The starting design was a 76-residue minibinder of three helices, modelled against an EF-hand protein from Neocallimastigaceae. Its third helix lay along a largely hydrophobic surface of the target, with smaller contacts from the other two. All structures and binding outcomes described here were computed, not measured.

Target sequence: MQEYLNNEKKESLIKTSHILTNEQFLNIENAFNYADNEKKGFLTKNDFKIAYVALWGYKPSKYEISVINENWPFEKKCVNFELFCNLMADKFHFQSRESKINQMFIAMDNKSQGYISLENFLEIIEKVVPFMDKTVAMKYFFQIDKKKKGKITYQEFENLIIKGME

Starting binder sequence: SIKDLIEDTYKTAEKVYKLLDEKGDPDNEELLKQLKELMDELQEAKDNGSSYKKLKKIIDKLIIYMIVLIIIYVFN

Co-folded model of the target and the binder:
């Protein structure tokens, strides 16, 4: 059972590599080739850091490195171009998701308060979804705001969107 | 850029539509219809070379409808 779940996670990561634009793919290829200057066909831990900086302009976190090493140990030469490409594709996808969630939050927080109040939520629903009963809209608000603080924080909103969209 | 925003919004709306349409809950039919109409309106406005202001209004409405549908999906 555990092996099935781990393999499914790896296969999912591989699938995300198909979402790269041509420009993203070229940049990843250039970063890999720059770091693998000896043309070994794989990246050591130090090579990975070099490739990552070449692509992103900042160093990978120690956490990010440890997760990769636990699943695909650098010492076993696991980080070839295919794996590097898939890892970078996943990072591009994650950044795009964060940007989309931020845009959604901004659309809801039209007064730029840094949270979505009940009043704010109801005003927007009335303007955009006028056929939704106010009582129903309040029910949904408080299902998100379970502690009844009267506010939905960015983190609560982000969790909702991720849960609803995978 | 506005072009990227249009494309990303449209693709996200298609995903939300599919998630709720697969559930087949008749209570969601009006929201799904409105979402599809807004998606079509966005495409038409893009094809007609509409102003940034007009495109942004359609996008904002689309985003709100998607949020409502996601809320319904999560809690039903």
């Amino acid at each position: 059972m555990q092996e099935y779940l781990n393999n499914e996670k790896k296969e999912s990561l591989i699938k995300t590599s198909h979402i790269l634009t041509n420009e993203q793919f070229l940049n990843i290829e250039n970063a890999f080739n720059y770091a693998d200057n000896e043309k070994k066909g794989f990246l050591t831990k130090n090579d990975f850091k070099i490739a990552y900086v070449a692509l992103w302009g900042y160093k990978p976190s120690k956490y990010e490195i440890s997760v990769i090493n636990e699943n695909w140990p650098f010492e076993k030469k696991c980080v070839n171009f295919e794996l590097f490409c898939n890892l970078m594709a996943d990072k591009f996808h994650f950044q795009s998701r964060e940007s989309k969630i931020n845009q959604m939050f901004i659309a809801m927080d039209n007064k730029s308060q840094g949270y979505i109040s009940l009043e704010n939520f109801l005003e927007i629903i009335e303007k955009v979804v006028p056929f939704m009963d106010k009582t129903v809209a309040m029910k949904y608000f408080f299902q998100i705001d379970k502690k009844k603080k009267g506010k939905i924080t960015y983190q609560e909103f982000e969790n909702l969107i991720i849960k609803g969209m995978e | 850029s506005i072009k990227d925003l249009i494309e990303d919004t449209y693709k996200t709306a298609e995903k939300v539509y599919k998630l709720l349409d697969e559930k087949g809950d008749p209570d969601n039919e009006e929201l799904l219809k409105q979402l599809k109409e807004l998606m079509d309106e966005l495409q038409e406005a893009k094809d007609n070379g509409s102003s940034y202001k007009k495109l942004k209004k359609i996008i904002d409405k689309l985003i709100i409808y998607m949020i409502v549908l996601i809320i319904i999906y999560v809690f039903n």

On helix 3, binder Ile64, Ile67, Ile71 and Phe75 formed a nonpolar stripe running from target Met108 and Val128 to Tyr140 and Leu160. Helix 2 rested against target Phe131, and helix 1 against target Met165. Each variant was made from, and compared with, the reference: the best design up to that point, initially the starting one.

The first change was Ile71Pro, in helix 3, where the isoleucine sat among target Phe121, Tyr140, Ile144 and Leu160. The variant ranked worse and could not be placed reliably on the target. Proline lacks a backbone NH and probably distorted the main binding helix.

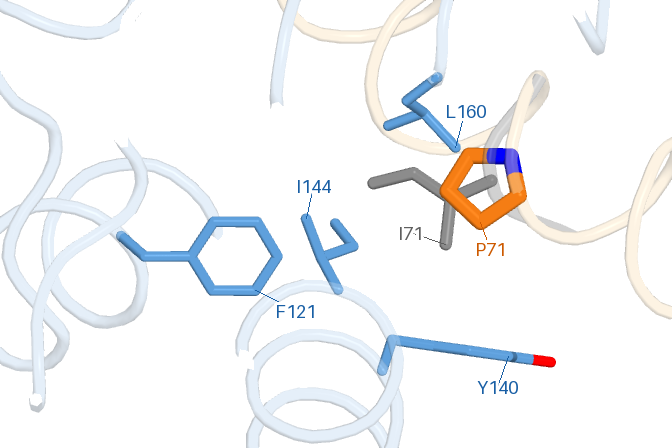
Ile71Pro overlaid on the reference pose by target Phe121, Tyr140, Ile144 and Leu160, with the old side chain gray, the new one orange and target residues blue. In every panel, a dashed line is a polar contact in that particular model; some don't hold up in repeat predictions, and the text doesn't count them.

Ile72Lys replaced the next residue, which leaned on target Tyr140. The calculation disfavored it, and the binding mode was uncertain. A charged side chain may be a poor cover for this aromatic ring.

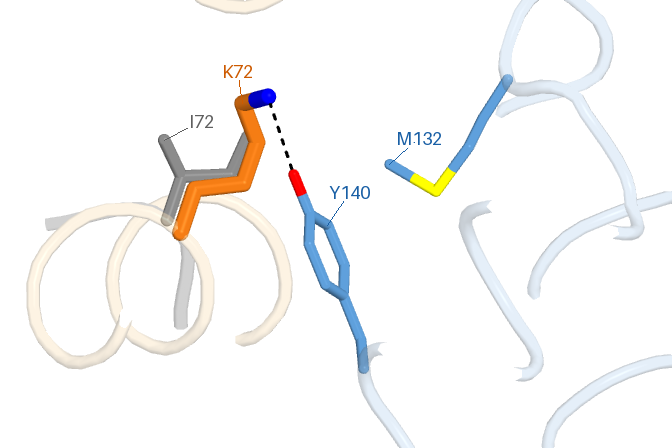
Ile72Lys with target Met132 and Tyr140.

Ile71Tyr put an aromatic ring in place of the isoleucine held by target Phe121, Tyr140, Ile144 and Leu160. It underperformed in silico, with no dependable placement. The pocket may lack room for the ring or a partner for its hydroxyl.

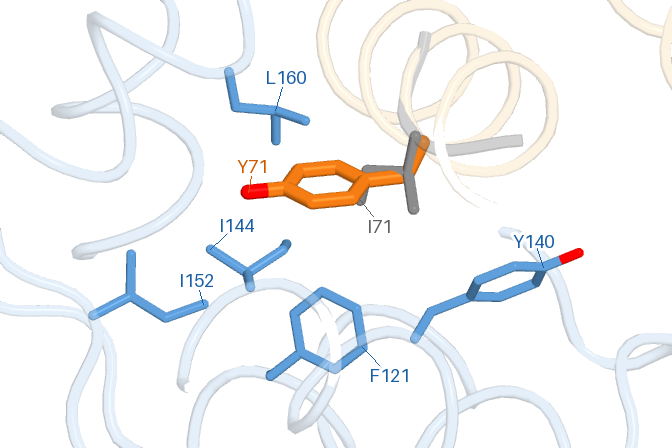
Ile71Tyr overlaid on the reference pose, with target Phe121, Tyr140, Ile144 and Leu160.

Tyr65Val + Phe75Met exchanged two aromatics on helix 3. Tyr65 had touched target Val128, Val129 and Phe131 and hydrogen-bonded to the Val128 backbone, while Phe75 lay against target Tyr140, Gln143, Ile144 and Leu160. The pair was predicted to weaken binding and yielded no trustworthy complex. Lost ring surface at either site could have been responsible.

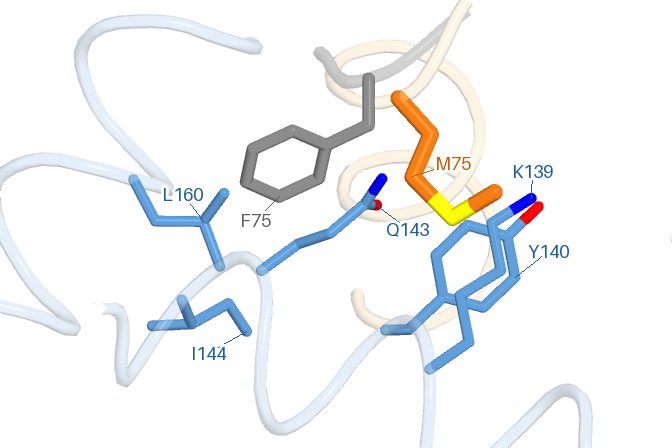
Phe75Met overlaid on the reference pose, with target Tyr140, Gln143, Ile144 and Leu160.

Tyr65His altered only the tyrosine beside target Val128, Val129 and Phe131. This ranked worse, and its position on the target was unresolved. Histidine is shorter and more polar, so it probably covered this nonpolar patch less well.

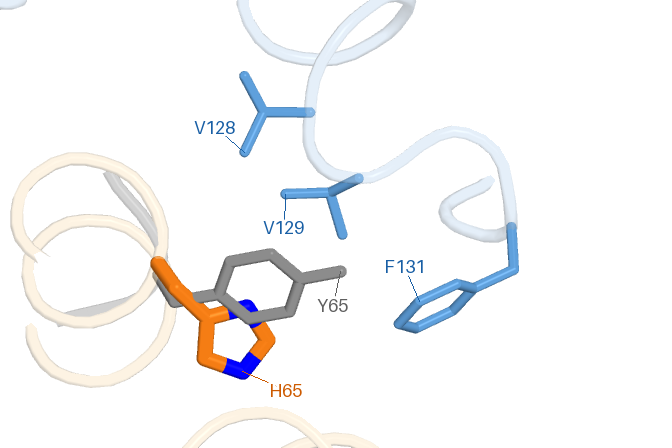
Tyr65His overlaid on the reference pose, with target Val128, Val129 and Phe131.

In Leu19Met + Leu31Tyr, the helix 1 leucine had only grazed target Gly164, and the helix 2 leucine had touched target Phe131. The variant outperformed the reference in silico by a wide margin and replaced it. Met19 remained peripheral, whereas Tyr31 spanned target Val129, Phe131 and Met132, and binder Ile72 also reached Met132. Binder Tyr65 lost its hydrogen bond, and Ile70 its contact with target Gly164. Broader coverage of the hydrophobic loop by Tyr31 is the likeliest explanation, although the changes were not tested separately.

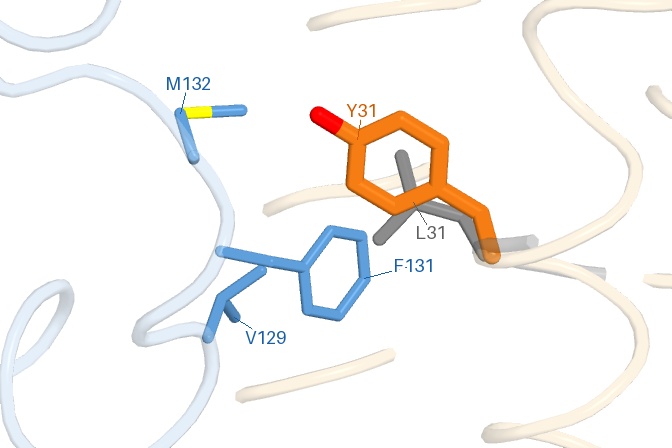
Leu31Tyr with target Val129, Phe131 and Met132.

Lys23Asn + Tyr31Ile changed a helix 1 lysine with no lasting target contact and the tyrosine spanning that loop. The calculation strongly disfavored the combination. Asn23 stayed clear of the target, Ile31 reached only Phe131, and binder Lys15 lost a hydrogen bond to the backbone of target Met165. This was consistent with the loop needing a large ring, though Asn23 may have contributed.

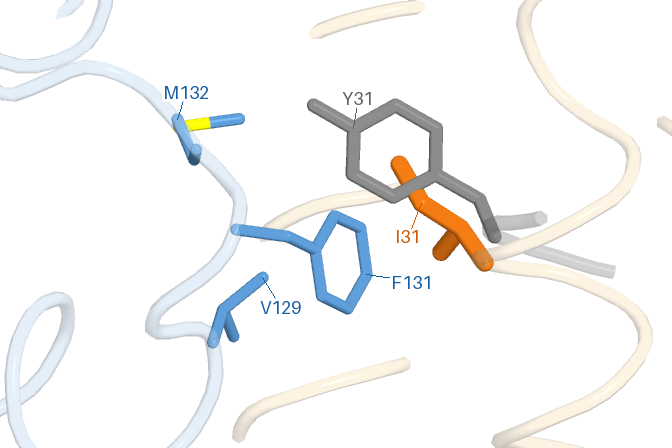
Tyr31Ile with target Val129, Phe131 and Met132.

Glu30Arg + Tyr31Trp involved neighbors on helix 2 that both touched target Phe131, with Tyr31 also meeting Val129 and Met132. The ranking was essentially unchanged, and the reference was retained. Each new residue kept its predecessor's contacts, suggesting that another large aromatic could serve at 31 and that charge mattered little at 30.

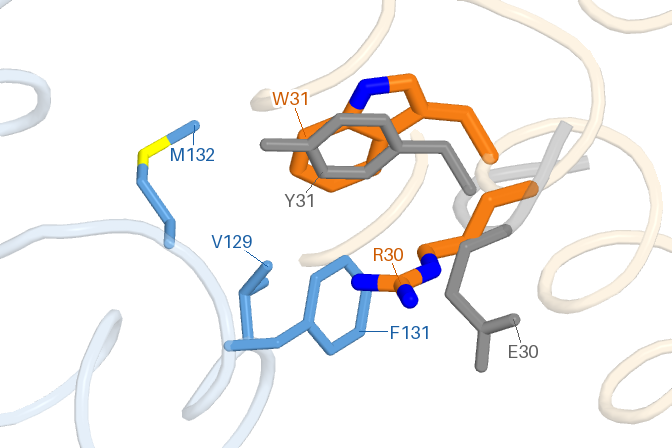
Glu30Arg + Tyr31Trp with target Val129, Phe131 and Met132.

Ile64Val + Ile71Tyr acted on the helix 3 stripe, where Ile64 met target Met108, Ile124 and Val128, and Ile71 filled the pocket by target Phe121. The variant ranked far worse, without a credible bound arrangement. Tyr71 had already been disfavored alone, so the cost of shortening residue 64 remained unknown.

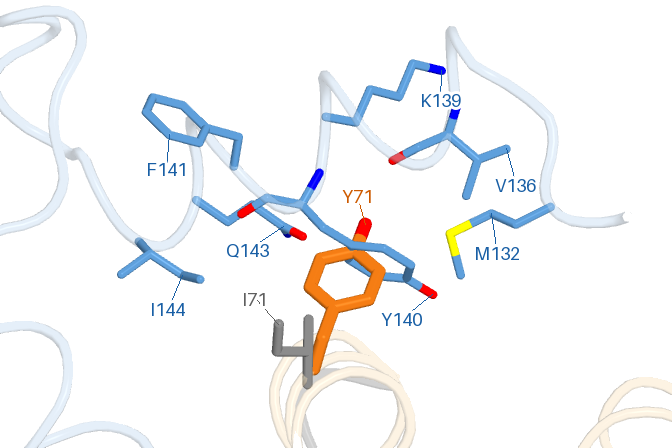
Ile71Tyr overlaid on the reference pose, with target residues including Met132, Tyr140, Gln143 and Ile144.

Asp60Lys + Ile63Leu lay earlier in helix 3. Asp60 had no persistent partner, and Ile63 touched target Gln103 and Met104. The pair was predicted to strengthen binding and became the reference. Both new side chains reached target Ala107, with Leu63 keeping Gln103 but leaving Met104. Leucine and the long lysine stem may have covered the small alanine better; their separate contributions were not established.

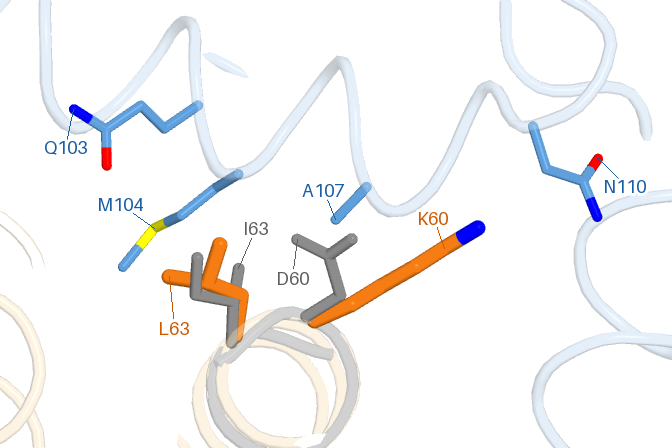
Asp60Lys + Ile63Leu with target Gln103, Met104, Ala107 and Asn110.

Asp8Pro + Phe75Tyr replaced a helix 1 aspartate that formed a salt bridge with target Lys100, and the ring beside target Tyr140, Gln143, Ile144 and Leu160. It underperformed badly in silico. Pro8 made no sustained contact, while Tyr75 kept the same neighbors. The lost bridge and a proline within a helix were plausible causes, but a penalty from the added hydroxyl could not be excluded.

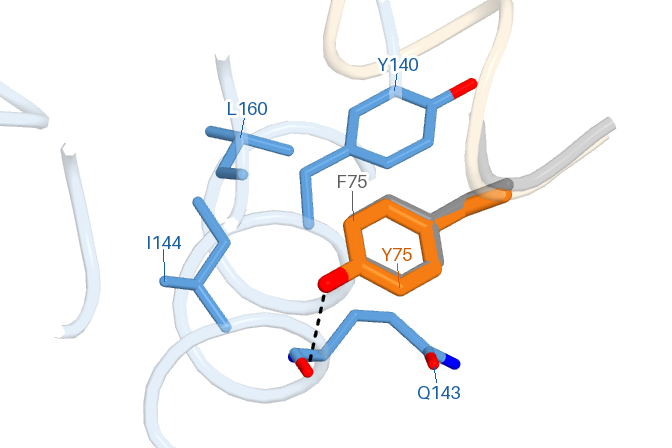
Phe75Tyr with target Tyr140, Gln143, Ile144 and Leu160.

Val68Leu enlarged a helix 3 residue that only brushed target Ile125, Val129 and Met132. The change was disfavored by the calculation. Leu68 settled against Val129 and Met132, but binder Tyr31 lost Val129. The added bulk seemed to compete with an existing contact.

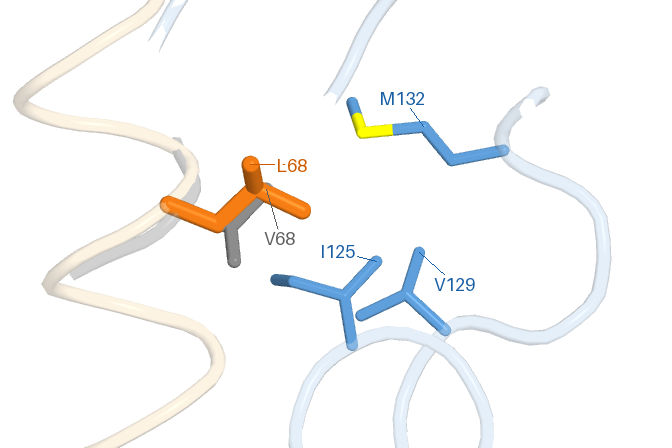
Val68Leu with target Ile125, Val129 and Met132.

Tyr31Phe + Ile67Tyr took the hydroxyl from the ring on the target's Phe131 loop and enlarged the isoleucine touching target Met104, Met108 and Phe157. Weaker binding was predicted. Phe31 preserved the loop contacts. Tyr67 kept Met108 and Phe157 and reached target Leu160 and Ile161, leaving Met104 to binder Leu63 and Met66. A bulky, polar-tipped ring may have fitted poorly there, though the hydroxyl at 31 could also have mattered.

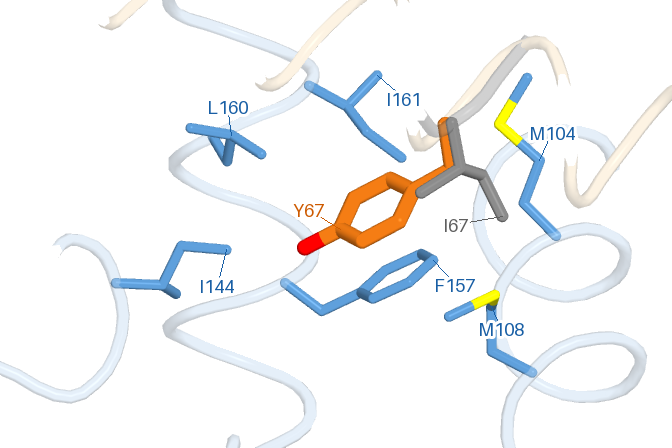
Ile67Tyr with target Met104, Met108, Phe157, Leu160 and Ile161.

Ile64Val + Phe75His modified both ends of the stripe. Ile64 now touched target Ala107, Met108, Ile124 and Val128, and Phe75 still met target Tyr140, Gln143, Ile144 and Leu160. The variant ranked much worse. Val64 lost Ala107 and His75 retained only Gln143, although binder Leu63 gained target Met104. Losing hydrophobic contact at 75 looked the greater cost, but neither change was isolated.

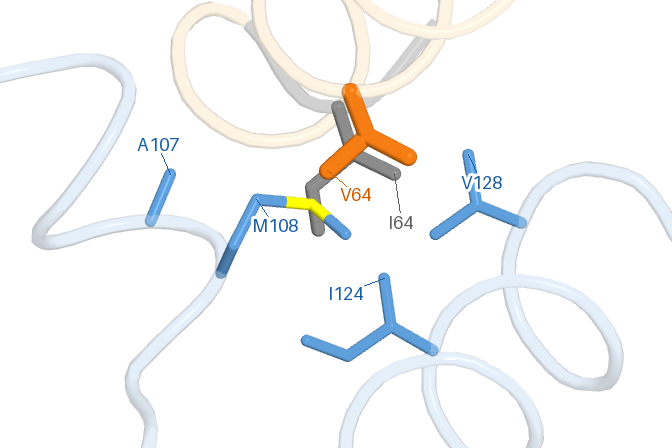
Ile64Val with target Ala107, Met108, Ile124 and Val128.

Tyr73Lys, near the end of helix 3, replaced a ring resting on target Gly164. The calculation favored it, and it was carried forward as the reference. Lys73 hydrogen-bonded to the backbone of target Gly164 and Glu166. Binder Val16 gained target Met165, Lys61 gained target Val128, and Tyr65 recovered its hydrogen bond, while Lys15 lost its own. A flexible, positive donor probably suited the exposed carbonyls at the target's acidic C-terminus.

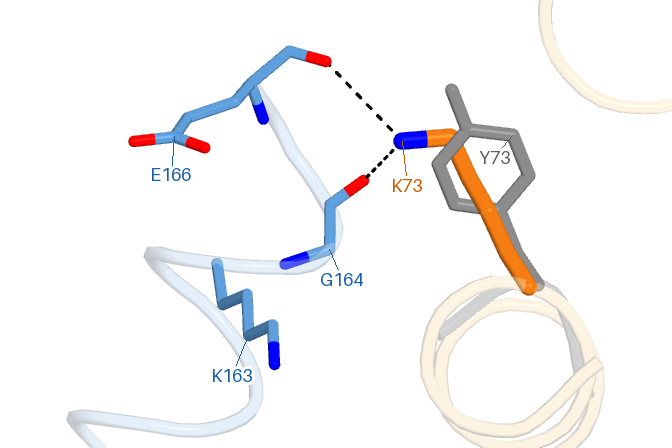
Tyr73Lys with target Lys163, Gly164 and Glu166.

Lys73Val then exchanged that donor to target Gly164 and Glu166 for a short nonpolar group. Predicted binding weakened sharply. Val73 scarcely reached Gly164, Tyr65 lost its hydrogen bond, and binder Met66 left target Met104. A restored Lys15 bond and a contact between binder Val68 and target Val129 did not compensate. Both reach and polarity appeared to matter at 73.

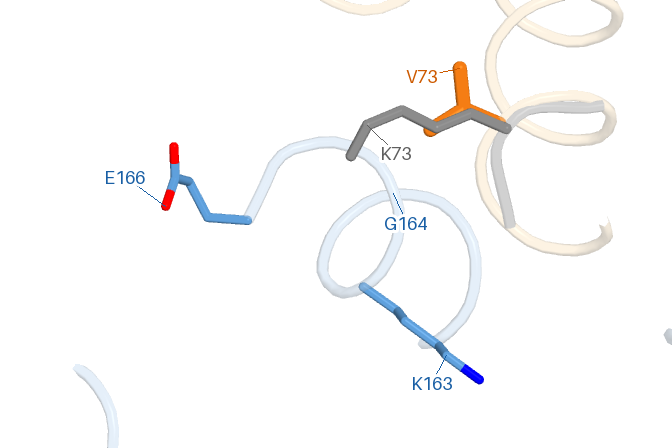
Lys73Val with target Lys163, Gly164 and Glu166.

Ala13Gly + Ile67Val trimmed a helix 1 alanine with no stable target contact and the isoleucine against target Met104, Met108 and Phe157. The variant ranked about level with the reference and was not kept. Gly13 stayed off the target, and Val67 held the same partners. Tyr65 lost its hydrogen bond, while binder Thr12, Ile64 and Val68 gained target Lys100, Ala107 and Val129, respectively. The site at 67 apparently tolerated a smaller aliphatic residue.

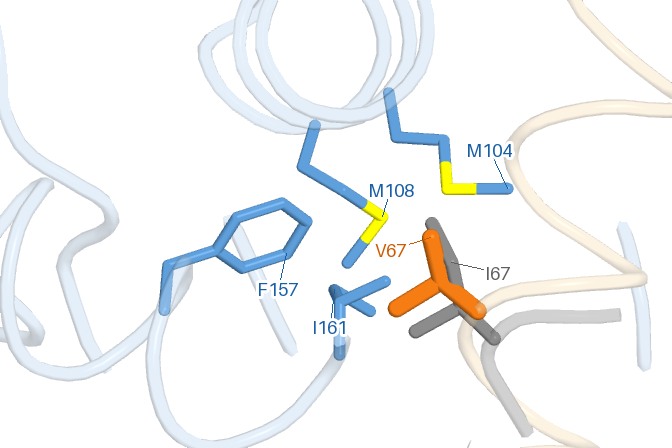
Ile67Val with target Met104, Met108, Phe157 and Ile161.

Thr12Asp placed a charge on helix 1, where threonine had lightly touched target Lys100, Met104 and Met165. The calculation showed no clear preference, so the reference stood. Asp12 lay against Lys100 and formed a salt bridge with it, and binder Leu63 gained target Met104. The new contacts did not explain the flat result; the cost of desolvating the charges may have offset the bridge.

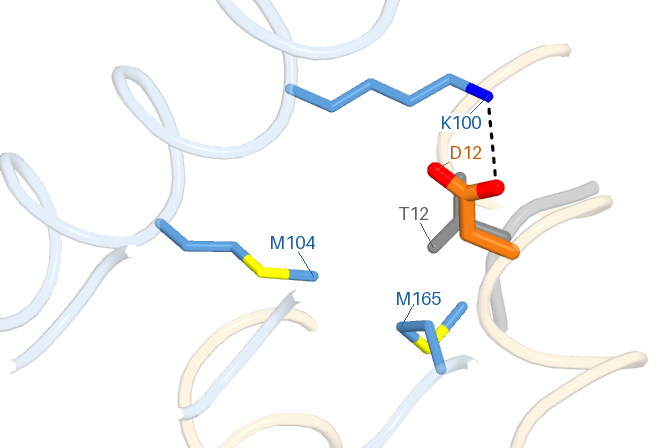
Thr12Asp with target Lys100, Met104 and Met165.

The best design overall carried Leu19Met + Leu31Tyr + Asp60Lys + Ile63Leu + Tyr73Lys. It ranked far better than the starting design, and its interface was predicted with confidence.

Final binder sequence: SIKDLIEDTYKTAEKVYKMLDEKGDPDNEEYLKQLKELMDELQEAKDNGSSYKKLKKIIKKLLIYMIVLIIIKVFN

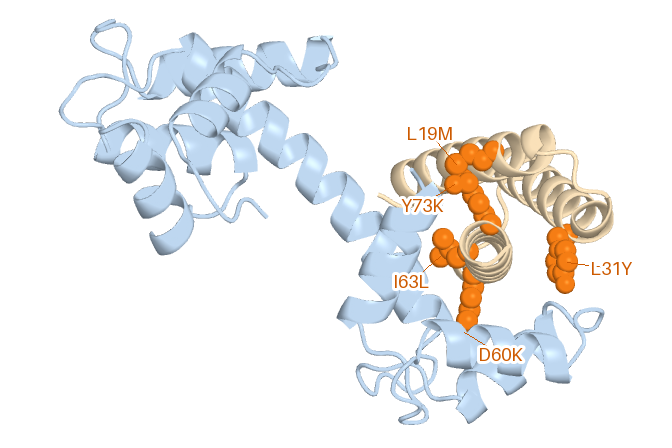
The final complex, with the target pale blue, the binder pale orange and the side chains that differ from the start as orange spheres.

For this target, the predictions favored a hydrophobic stripe on an intact helix 3, carried by binder positions 64, 67, 71 and 75. Isoleucine suited 64, isoleucine or valine 67, isoleucine 71 and phenylalanine 75, although the evidence at 64, 67 and 75 came only from paired changes. Beside the stripe, they favored tyrosine at 65, a small residue at 68 and a nonpolar one at 72. The target's Val129, Phe131 and Met132 loop appeared best served by tyrosine or tryptophan at binder position 31. At the edges, the calculation preferred Lys60 with Leu63 over target Ala107, and a long, positive hydrogen-bond donor at 73 for the target's C-terminal backbone. The predictions argued against proline within the helices, bulky or polar rings in the aliphatic part of the stripe, crowding at 68, charge at 72 and a short nonpolar side chain at 73.